Biochemist: Which surface of the target does this nanobody cover?

Structural biologist: It covers a set of strands and their adjoining loops on a DUF6593 domain-containing protein from an unclassified Peniophora. All the structures and binding outcomes here are computed rather than measured.

Biochemist: The target sequence is: MRLIFSSDYLTDTVLLDDQNRQIYATTSSTFERHTEVLKFGYEGPSNLATVNFHNWSPDTIVMGGQELEAKAYLGKPSWLSSRRVFTAANGTAYEWNPEAIGNTWTLSFLNGPEVGRSHSRSLGLIGPNKHPPYLEFSDDPRVLGSLDELVVTYVYLRIRQEKQRRNRRNNALQ

The starting nanobody, numbered sequentially along its chain, is: QVQLVESGGGLVQVGGSLRLSCVVSGSISYPGLMGWYRQAPGKRREMVADILTAGYAIYAGSVKGRFTISRDNAKKTSYLQMNNVKPEDTGVYYCRLLQTSDYWGQGTQVTVSS

This is the structural model for those sequences.
């Protein structure tokens, strides 16, 4: 299964399936303090989750009428790890793993095989044909049954990663 | 408290044009998704168009190419430009703002006459 981004901005994009149907969308506040993740249903979009970013308090994710602390929901396997582990509502445990260089994240079953991956925009210069950014997920029923949470966690992790990179750059310029 | 106020509804001839406006008032911290929805007598409410903060627009197949949604974030306003209207476009048009909460206007009647 693929989810194709309509823009390069994770904070203001639609996610489309291979049939060009709108499945999810994101919108964000000024300064990206709040990002809404929306899900398209039969009667149009609804709020799936709200991701709240803070400078001096823990980030939170509001989903299913519950406010979750992001660090409690997406745990690190060790103090120094860049990996994040979570258990979806269907009981399936996953691990998100950032590549050391670039923007790619891979998803695996916890202690299991890779079941998803992000893909950066390809301009078609060398290697694969030109394509927009997209997410790729296994068609395994456990993964498809977790899709909402996989999208929410990816959006959170990638936006947090971009905010952290921005902060490091700004500190280096001072 | 957030309030959505639609304007611009009324009677329009088949093939004509009409522009709807929706102003959001009250204390909101961020703009969210804005949209236009409609309900004809005896039918379910349906999406007409949605627009993301930066202007990415989504249209129902029945209005694509005829209607245009736009927004002015500084004025907290969305617009629906309705061109080449058809009798099936008749209904009550509702403005929507979707963020963490889901806000709706009271609706404005659009009637397409032959």
């Amino acid at each position: 299964m693929r989810l194709i981004f309509s823009s390069d901005y994770l904070t203001d994009t639609v996610l489309l399936d291979d049939q060009n149907r709108q499945i999810y969308a994101t919108t964000s506040s000024t300064f990206e303090r709040h990002t809404e993740v929306l899900k398209f249903g039969y009667e149009g979009p609804s709020n799936l989750a709200t991701v709240n970013f803070h400078n001096w308090s823990p980030d939170t994710i509001v989903m299913g009428g519950q406010e979750l602390e992001a660090k409690a929901y997406l745990g690190k396997p060790s103090w120094l790890s860049s990996r994040r582990v979570f258990t979806a509502a269907n009981g399936t445990a996953y691990e998100w793993n950032p590549e050391a260089i670039g923007n790619t994240w891979t998803l695996s079953f916890l202690n299991g095989p890779e079941v998803g991956r992000s893909h950066s925009r390809s301009l078609g210069l060398i290697g694969p044909n030109k394509h927009p950014p997209y997410l790729e997920f296994s068609d395994d029923p456990r993964v498809l049954g977790s899709l909402d949470e996989l999208v929410v966690t990816y959006v959170y992790l990638r936006i947090r990663q971009e905010k952290q990179r921005r902060n490091r750059r700004n500190n280096a310029l001072q | 408290q957030v309030q959505l106020v639609e304007s611009g509804g009324g009677l329009v001839q088949v093939g004509g044009s009409l522009r709807l406006s929706c102003v959001v008032s009250g204390s909101i911290s961020y703009p969210g998704l804005m949209g236009w929805y409609r309900q004809a007598p005896g039918k379910r409410r349906e999406m007409v168009a949605d627009i993301l903060t930066a202007g990415y627009a989504i249209y129902a197949g029945s209005v694509k190419g005829r209607f245009t949604i736009s927004r002015d974030n500084a004025k907290k306003t969305s617009y629906l430009q309705m061109n080449n209207v058809k009798p099936e476009d008749t209904g009550v048009y509702y403005c929507r703002l979707l963020q963490t909460s889901d806000y709706w206007g009271q609706g404005t009647q659009v009637t397409v006459s032959s």

What happens with D to N at position 50, in CDR2?

Structural biologist: Binder D50 rests against target P45. The variant is predicted to bind far worse, and has no reliable placement on the target. Asparagine is nearly the same size, so the lost charge may matter.

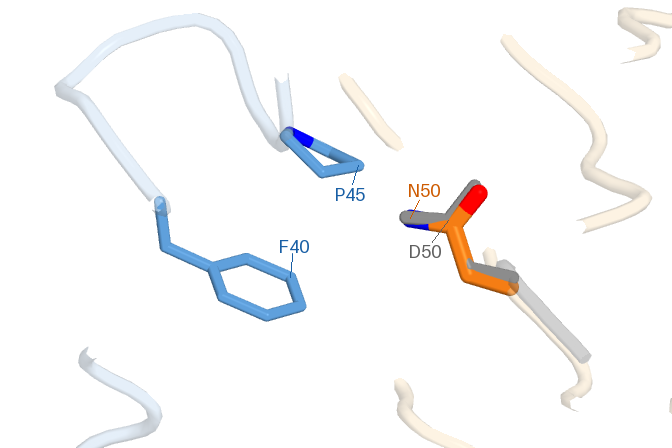
D to N at position 50, with the old side chain gray, the new one orange, and target F40 and P45 blue. In every panel, a dashed line is a polar contact in that particular model; the text goes by what most predictions agree on, which may be fewer bonds.

Biochemist: And D to Y at position 50?

Structural biologist: This replaces the same neighbor of target P45, and is computed to be highly unfavorable. Again no convincing complex forms, suggesting that neither an amide nor a ring can stand in for aspartate.

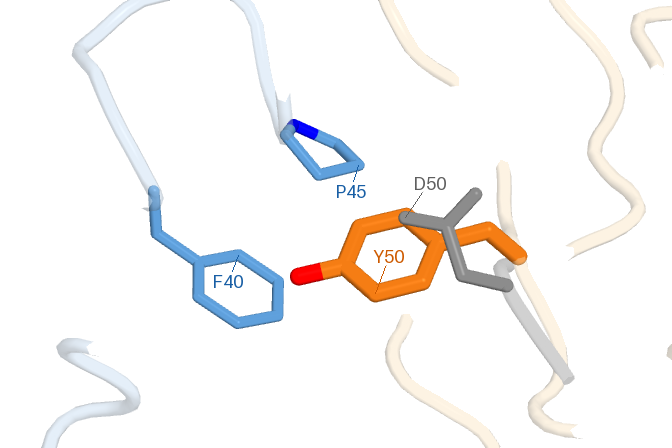
D to Y at position 50, beside target F40 and P45.

Biochemist: What about S to N at position 29, in CDR1?

Structural biologist: Binder S29 has no lasting contact with the target. Predicted binding is essentially unchanged, and the start remains our reference, the best design so far. Asparagine finds no partner either, which probably explains the indifference.

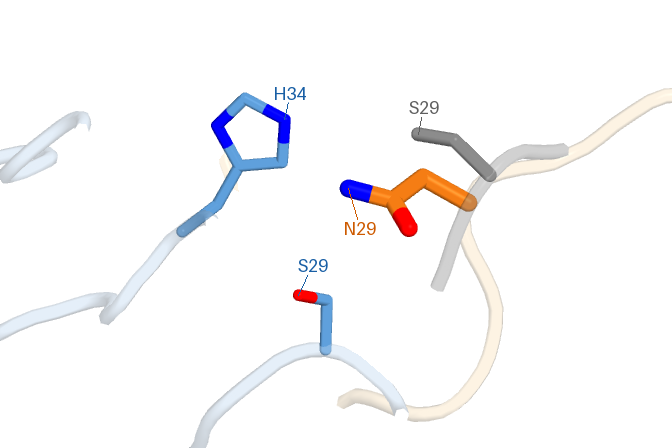
S to N at binder position 29, with target S29 and H34.

Biochemist: Suppose we combine L to Y at position 52, A to L at position 54 and R to S at position 96.

Structural biologist: Binder L52 lies against target D12 and T13, A54 touches D12 and makes a backbone hydrogen bond to it, and R96 bonds to the backbone of target P45. The modelled interaction gets much weaker. No dependable pose emerges; crowding or the missing arginine could be responsible, but the mutations cannot be separated here.

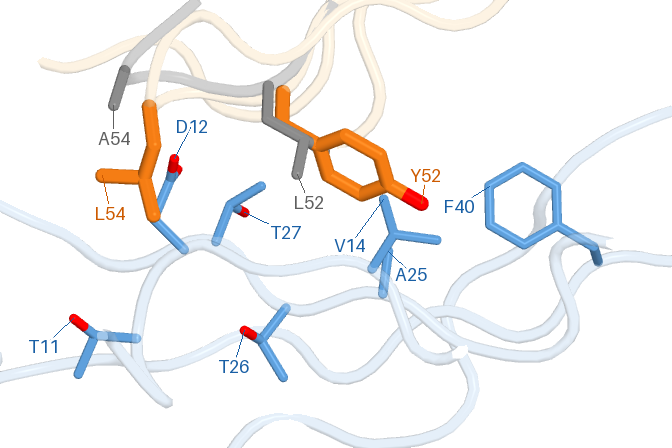
L to Y at position 52 and A to L at position 54, laid onto the earlier design's pose near target D12, V14 and T27.

Biochemist: How about P to D at position 31, A to T at position 54 and T to N at position 100?

Structural biologist: Binder P31 has no regular partner, A54 meets target D12, and T100 hydrogen-bonds to target E36 and T50. This variant is predicted to bind more weakly. D31 reaches target S28, S29 and T30, but T54 loses the backbone bond to D12, and N100 keeps only the backbone bond to E36. Binder Y30 also sheds contacts, so the losses plausibly outweigh the gains.

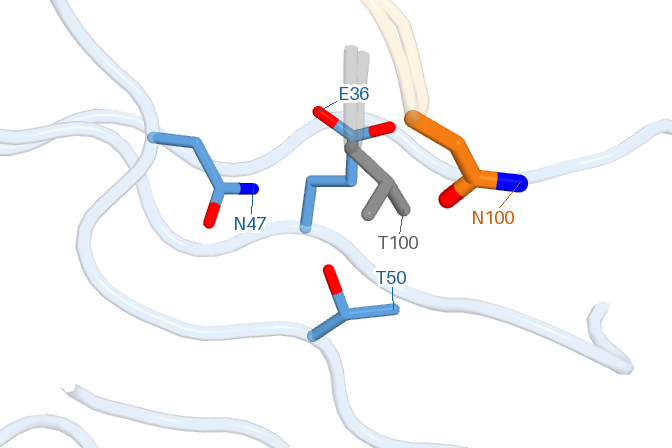
T to N at position 100, with target E36, N47 and T50.

Biochemist: What does L to I at position 33 do?

Structural biologist: Binder L33 sits against target L38 and P45. The mutation is computed to be strongly unfavorable, leaving the docking uncertain. Both side chains are hydrophobic, so shape is the likely issue: isoleucine branches closer to the backbone.

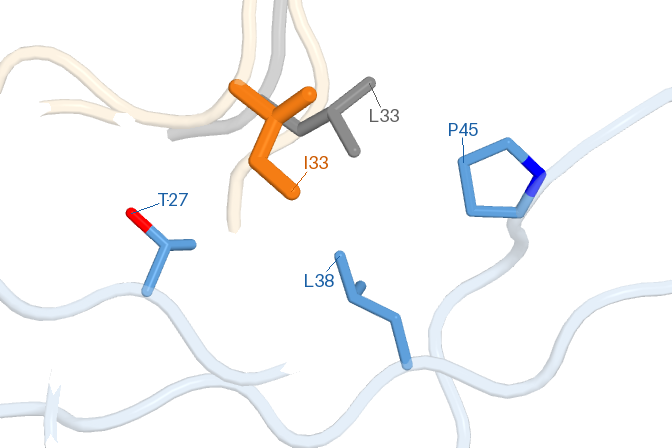
L to I at position 33, near target T27, L38 and P45.

Biochemist: And G to F at position 32?

Structural biologist: Binder G32 only grazes target T27. The variant is predicted to bind worse. The ring finds no stable contact, while binder P31 gains contacts and Y30 loses target H34 and E36. Added bulk seems to rearrange CDR1.

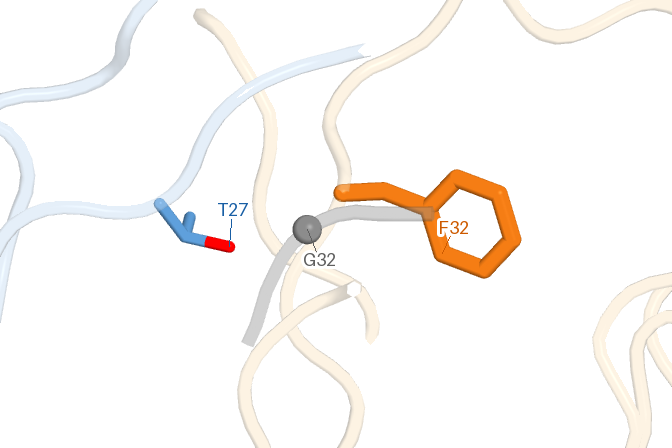
G to F at position 32, beside target T27.

Biochemist: What about T to N at position 53?

Structural biologist: Binder T53 makes a backbone hydrogen bond to target D12. The modelled interaction gets stronger, and this variant becomes the reference. N53 keeps that bond, adds a backbone bond to target T27 and bonds to the backbone of target S28. This probably anchors CDR2 well enough to offset a lost bond between binder T100 and target E36.

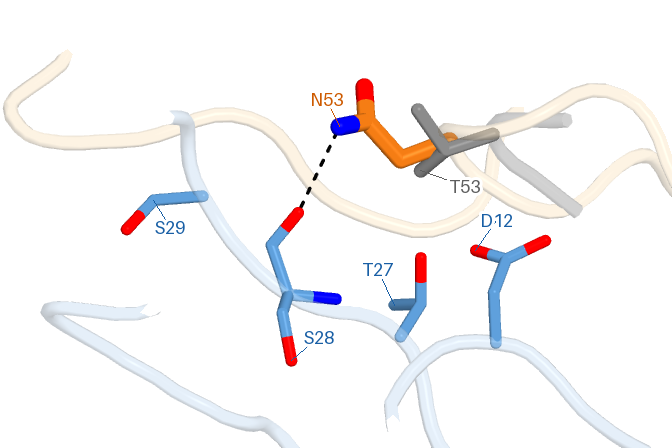
T to N at position 53, with target D12, T27, S28 and S29.

Biochemist: And L to Y at position 52, by itself?

Structural biologist: Binder L52 now nestles against target D12, T13 and T27. With tyrosine, the design is predicted to bind far more weakly and lacks a trustworthy pose. The ring may be too large for that space.

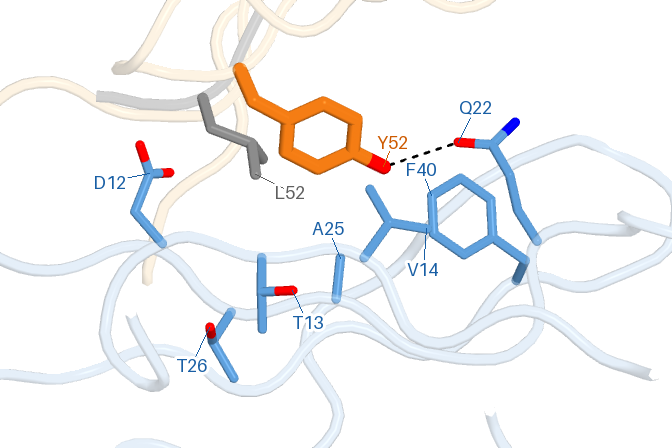
L to Y at position 52, near target D12, T13, V14 and A25.

Biochemist: What comes of A to K at position 54?

Structural biologist: Binder A54 contacts target D12, including through a backbone bond. The mutation is computed to be favorable and joins the reference. K54 preserves those contacts and also lies against target Y9. Its long side chain likely supplies the reach; the positive charge may suit D12, although no salt bridge appears.

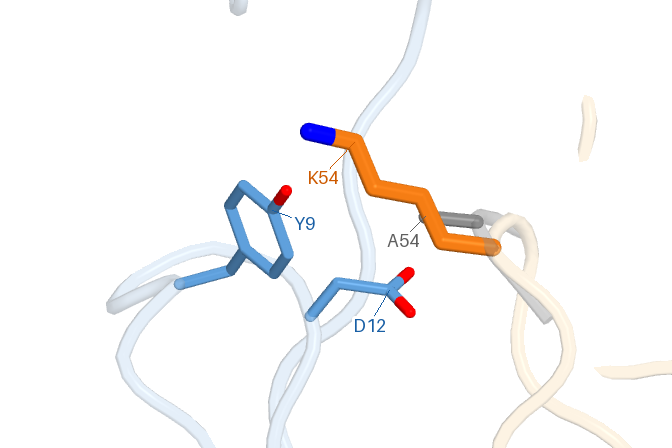
A to K at position 54, with target Y9 and D12.

Biochemist: In CDR3, what about L to V at position 98?

Structural biologist: Binder L98 covers target L38, P45 and S46. The modelled interaction gets weaker. Valine touches target S46 and N47, apparently too short to reach the hydrophobic L38 and P45.

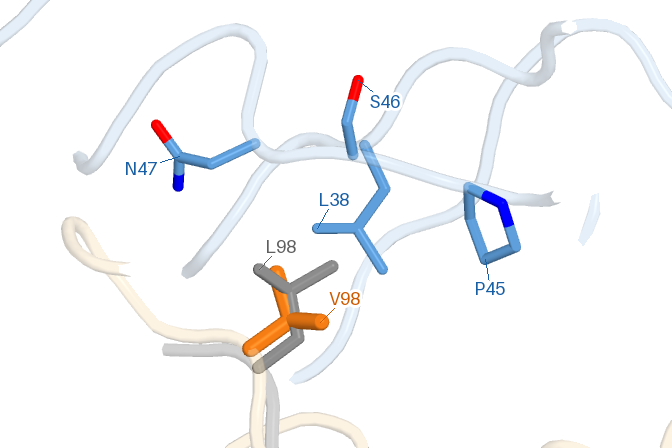
L to V at position 98, with target L38, P45, S46 and N47.

Biochemist: And L to F at position 52?

Structural biologist: The leucine still meets target D12, T13 and T27. This variant is predicted to bind much worse. F52 lies on target V14, A25 and T26 instead, and binder N53 loses its backbone bonds to D12 and T27. Taken with tyrosine, this suggests that an aromatic ring disturbs the seating of CDR2.

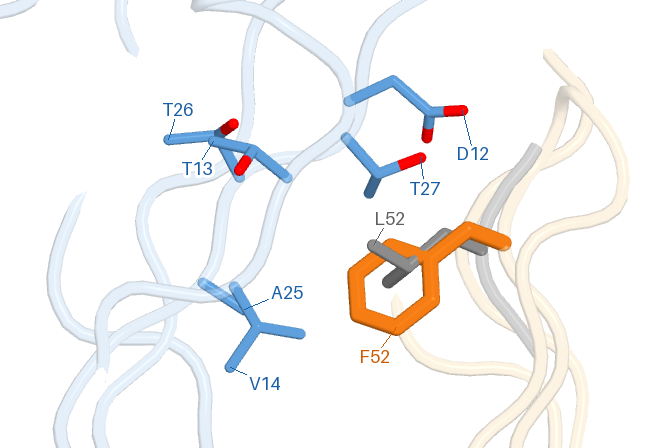
L to F at position 52, with target D12, T13, V14, A25, T26 and T27.

Biochemist: What does T to N at position 100 do alone?

Structural biologist: Binder T100 has a backbone bond to target E36 and a hydrogen bond to target T50. The mutation is computed to be unfavorable. Both bonds survive, so the local contacts do not explain it. Binder L33 and L98 lose target P45, however, hinting at an indirect effect.

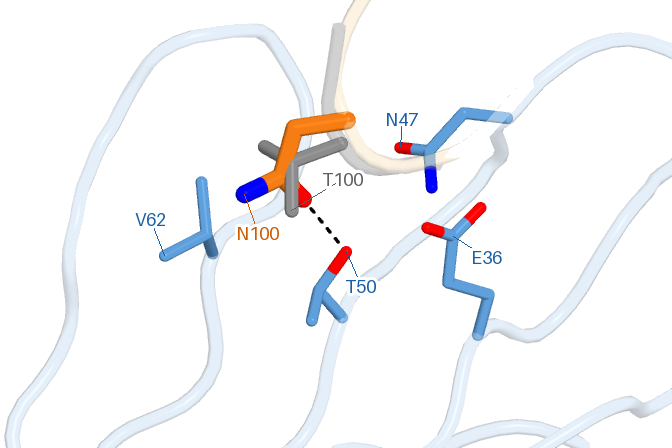
T to N at position 100, near target E36, N47, T50 and V62.

Biochemist: How about Y to L at position 56?

Structural biologist: Binder Y56 leans on target S6 and V14. The variant is predicted to bind more tightly and becomes the reference. Leucine merely brushes those residues and target S7, D12 and T13, while binder L33 loses target P45. The contacts offer no clear reason for the gain.

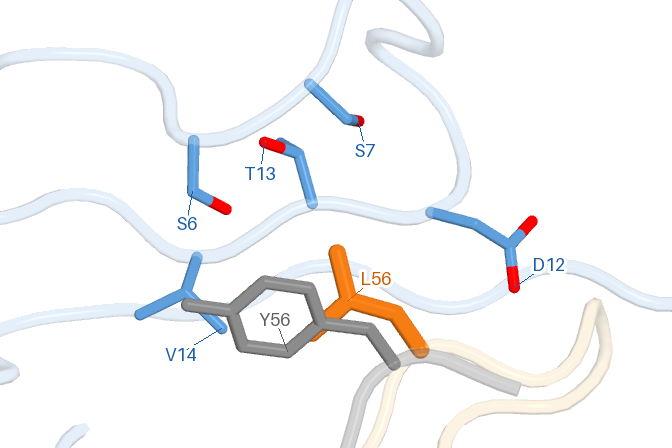
Y to L at position 56, with target S6, S7, D12, T13 and V14.

Biochemist: What about I to L at position 28, P to S at position 31 and I to L at position 58 together?

Structural biologist: Binder I28 and P31 make no persistent contact, while I58 touches target V14, Q22 and F40. The combination is predicted to bind better and is carried forward. L28 stays unengaged, and L58 keeps the same partners. S31 makes a backbone bond to target T27, hydrogen-bonds to target E36 and fits against target S28, S29 and H34, largely replacing binder Y30. Binder S29 gains target H34, and L33 regains P45. Removing proline may let CDR1 settle differently, but no mutation can be credited alone.

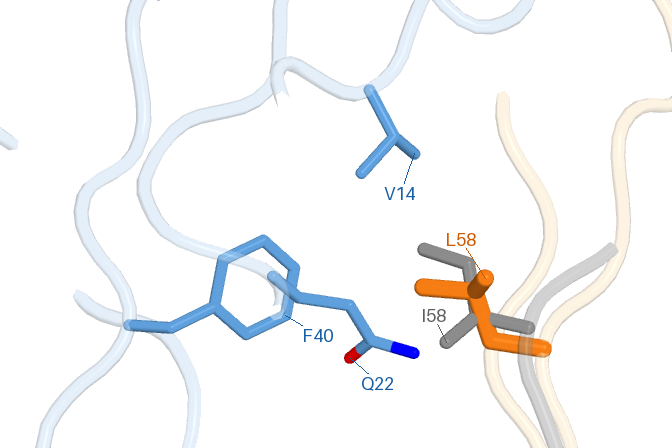
I to L at position 58, with target V14, Q22 and F40.

Biochemist: And G to R at position 32?

Structural biologist: Binder G32 lightly touches target T27 and E36. The modelled interaction gets far weaker. R32 forms a salt bridge with E36, but binder S31 loses its hold on target T27 and S28, and binder S29 leaves H34. As with phenylalanine, a large side chain appears to displace the loop.

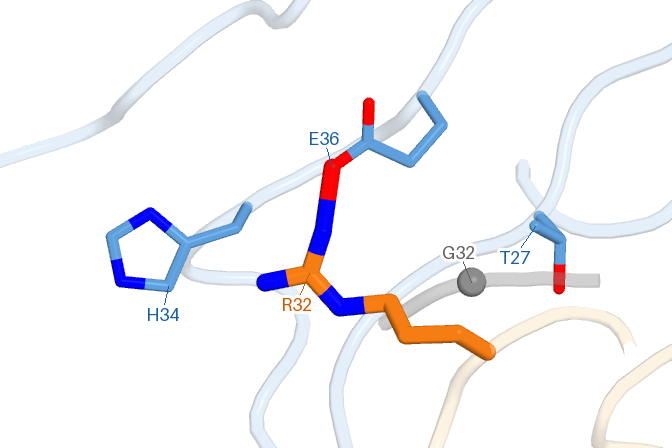
G to R at position 32, near target T27, H34 and E36.

Biochemist: Which design is best overall?

Structural biologist: The reference carrying L28, S31, N53, K54, L56 and L58. It is predicted to bind far better than the start, with a confidently modelled interface. Its sequence is: QVQLVESGGGLVQVGGSLRLSCVVSGSLSYSGLMGWYRQAPGKRREMVADILNKGLALYAGSVKGRFTISRDNAKKTSYLQMNNVKPEDTGVYYCRLLQTSDYWGQGTQVTVSS

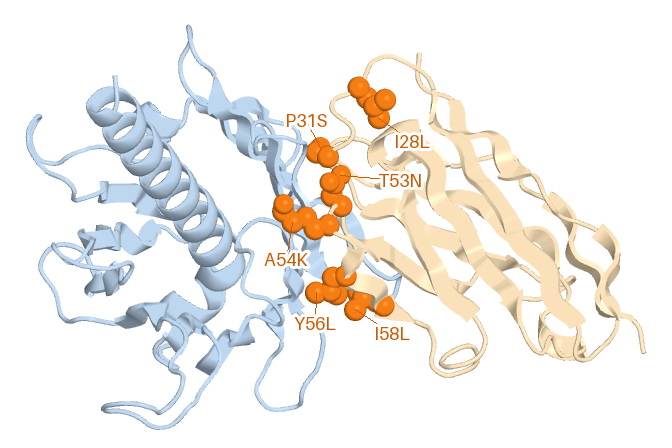
The whole final complex, with the target pale blue, the binder pale orange and side chains that differ from the start as orange spheres.

Biochemist: So what does this target want from a binder?

Structural biologist: The predictions favor leucines at binder positions 33 and 98 over target L38 and P45, leucine at 52 against D12, T13 and T27, and an aliphatic residue at 58 by V14 and F40. Around these they favor polar anchors: N53 bonding to target D12, T27 and S28, K54 reaching Y9, and T100 bonding to E36 and T50. Serine at 31 belongs to a favorable combination, and leucine is preferred to tyrosine at 56.

They also favor keeping binder D50 and G32, and avoiding rings at 52, bulk at 32, isoleucine at 33, valine at 98 and asparagine at 100. Even a new salt bridge seems not to compensate for unseating a loop.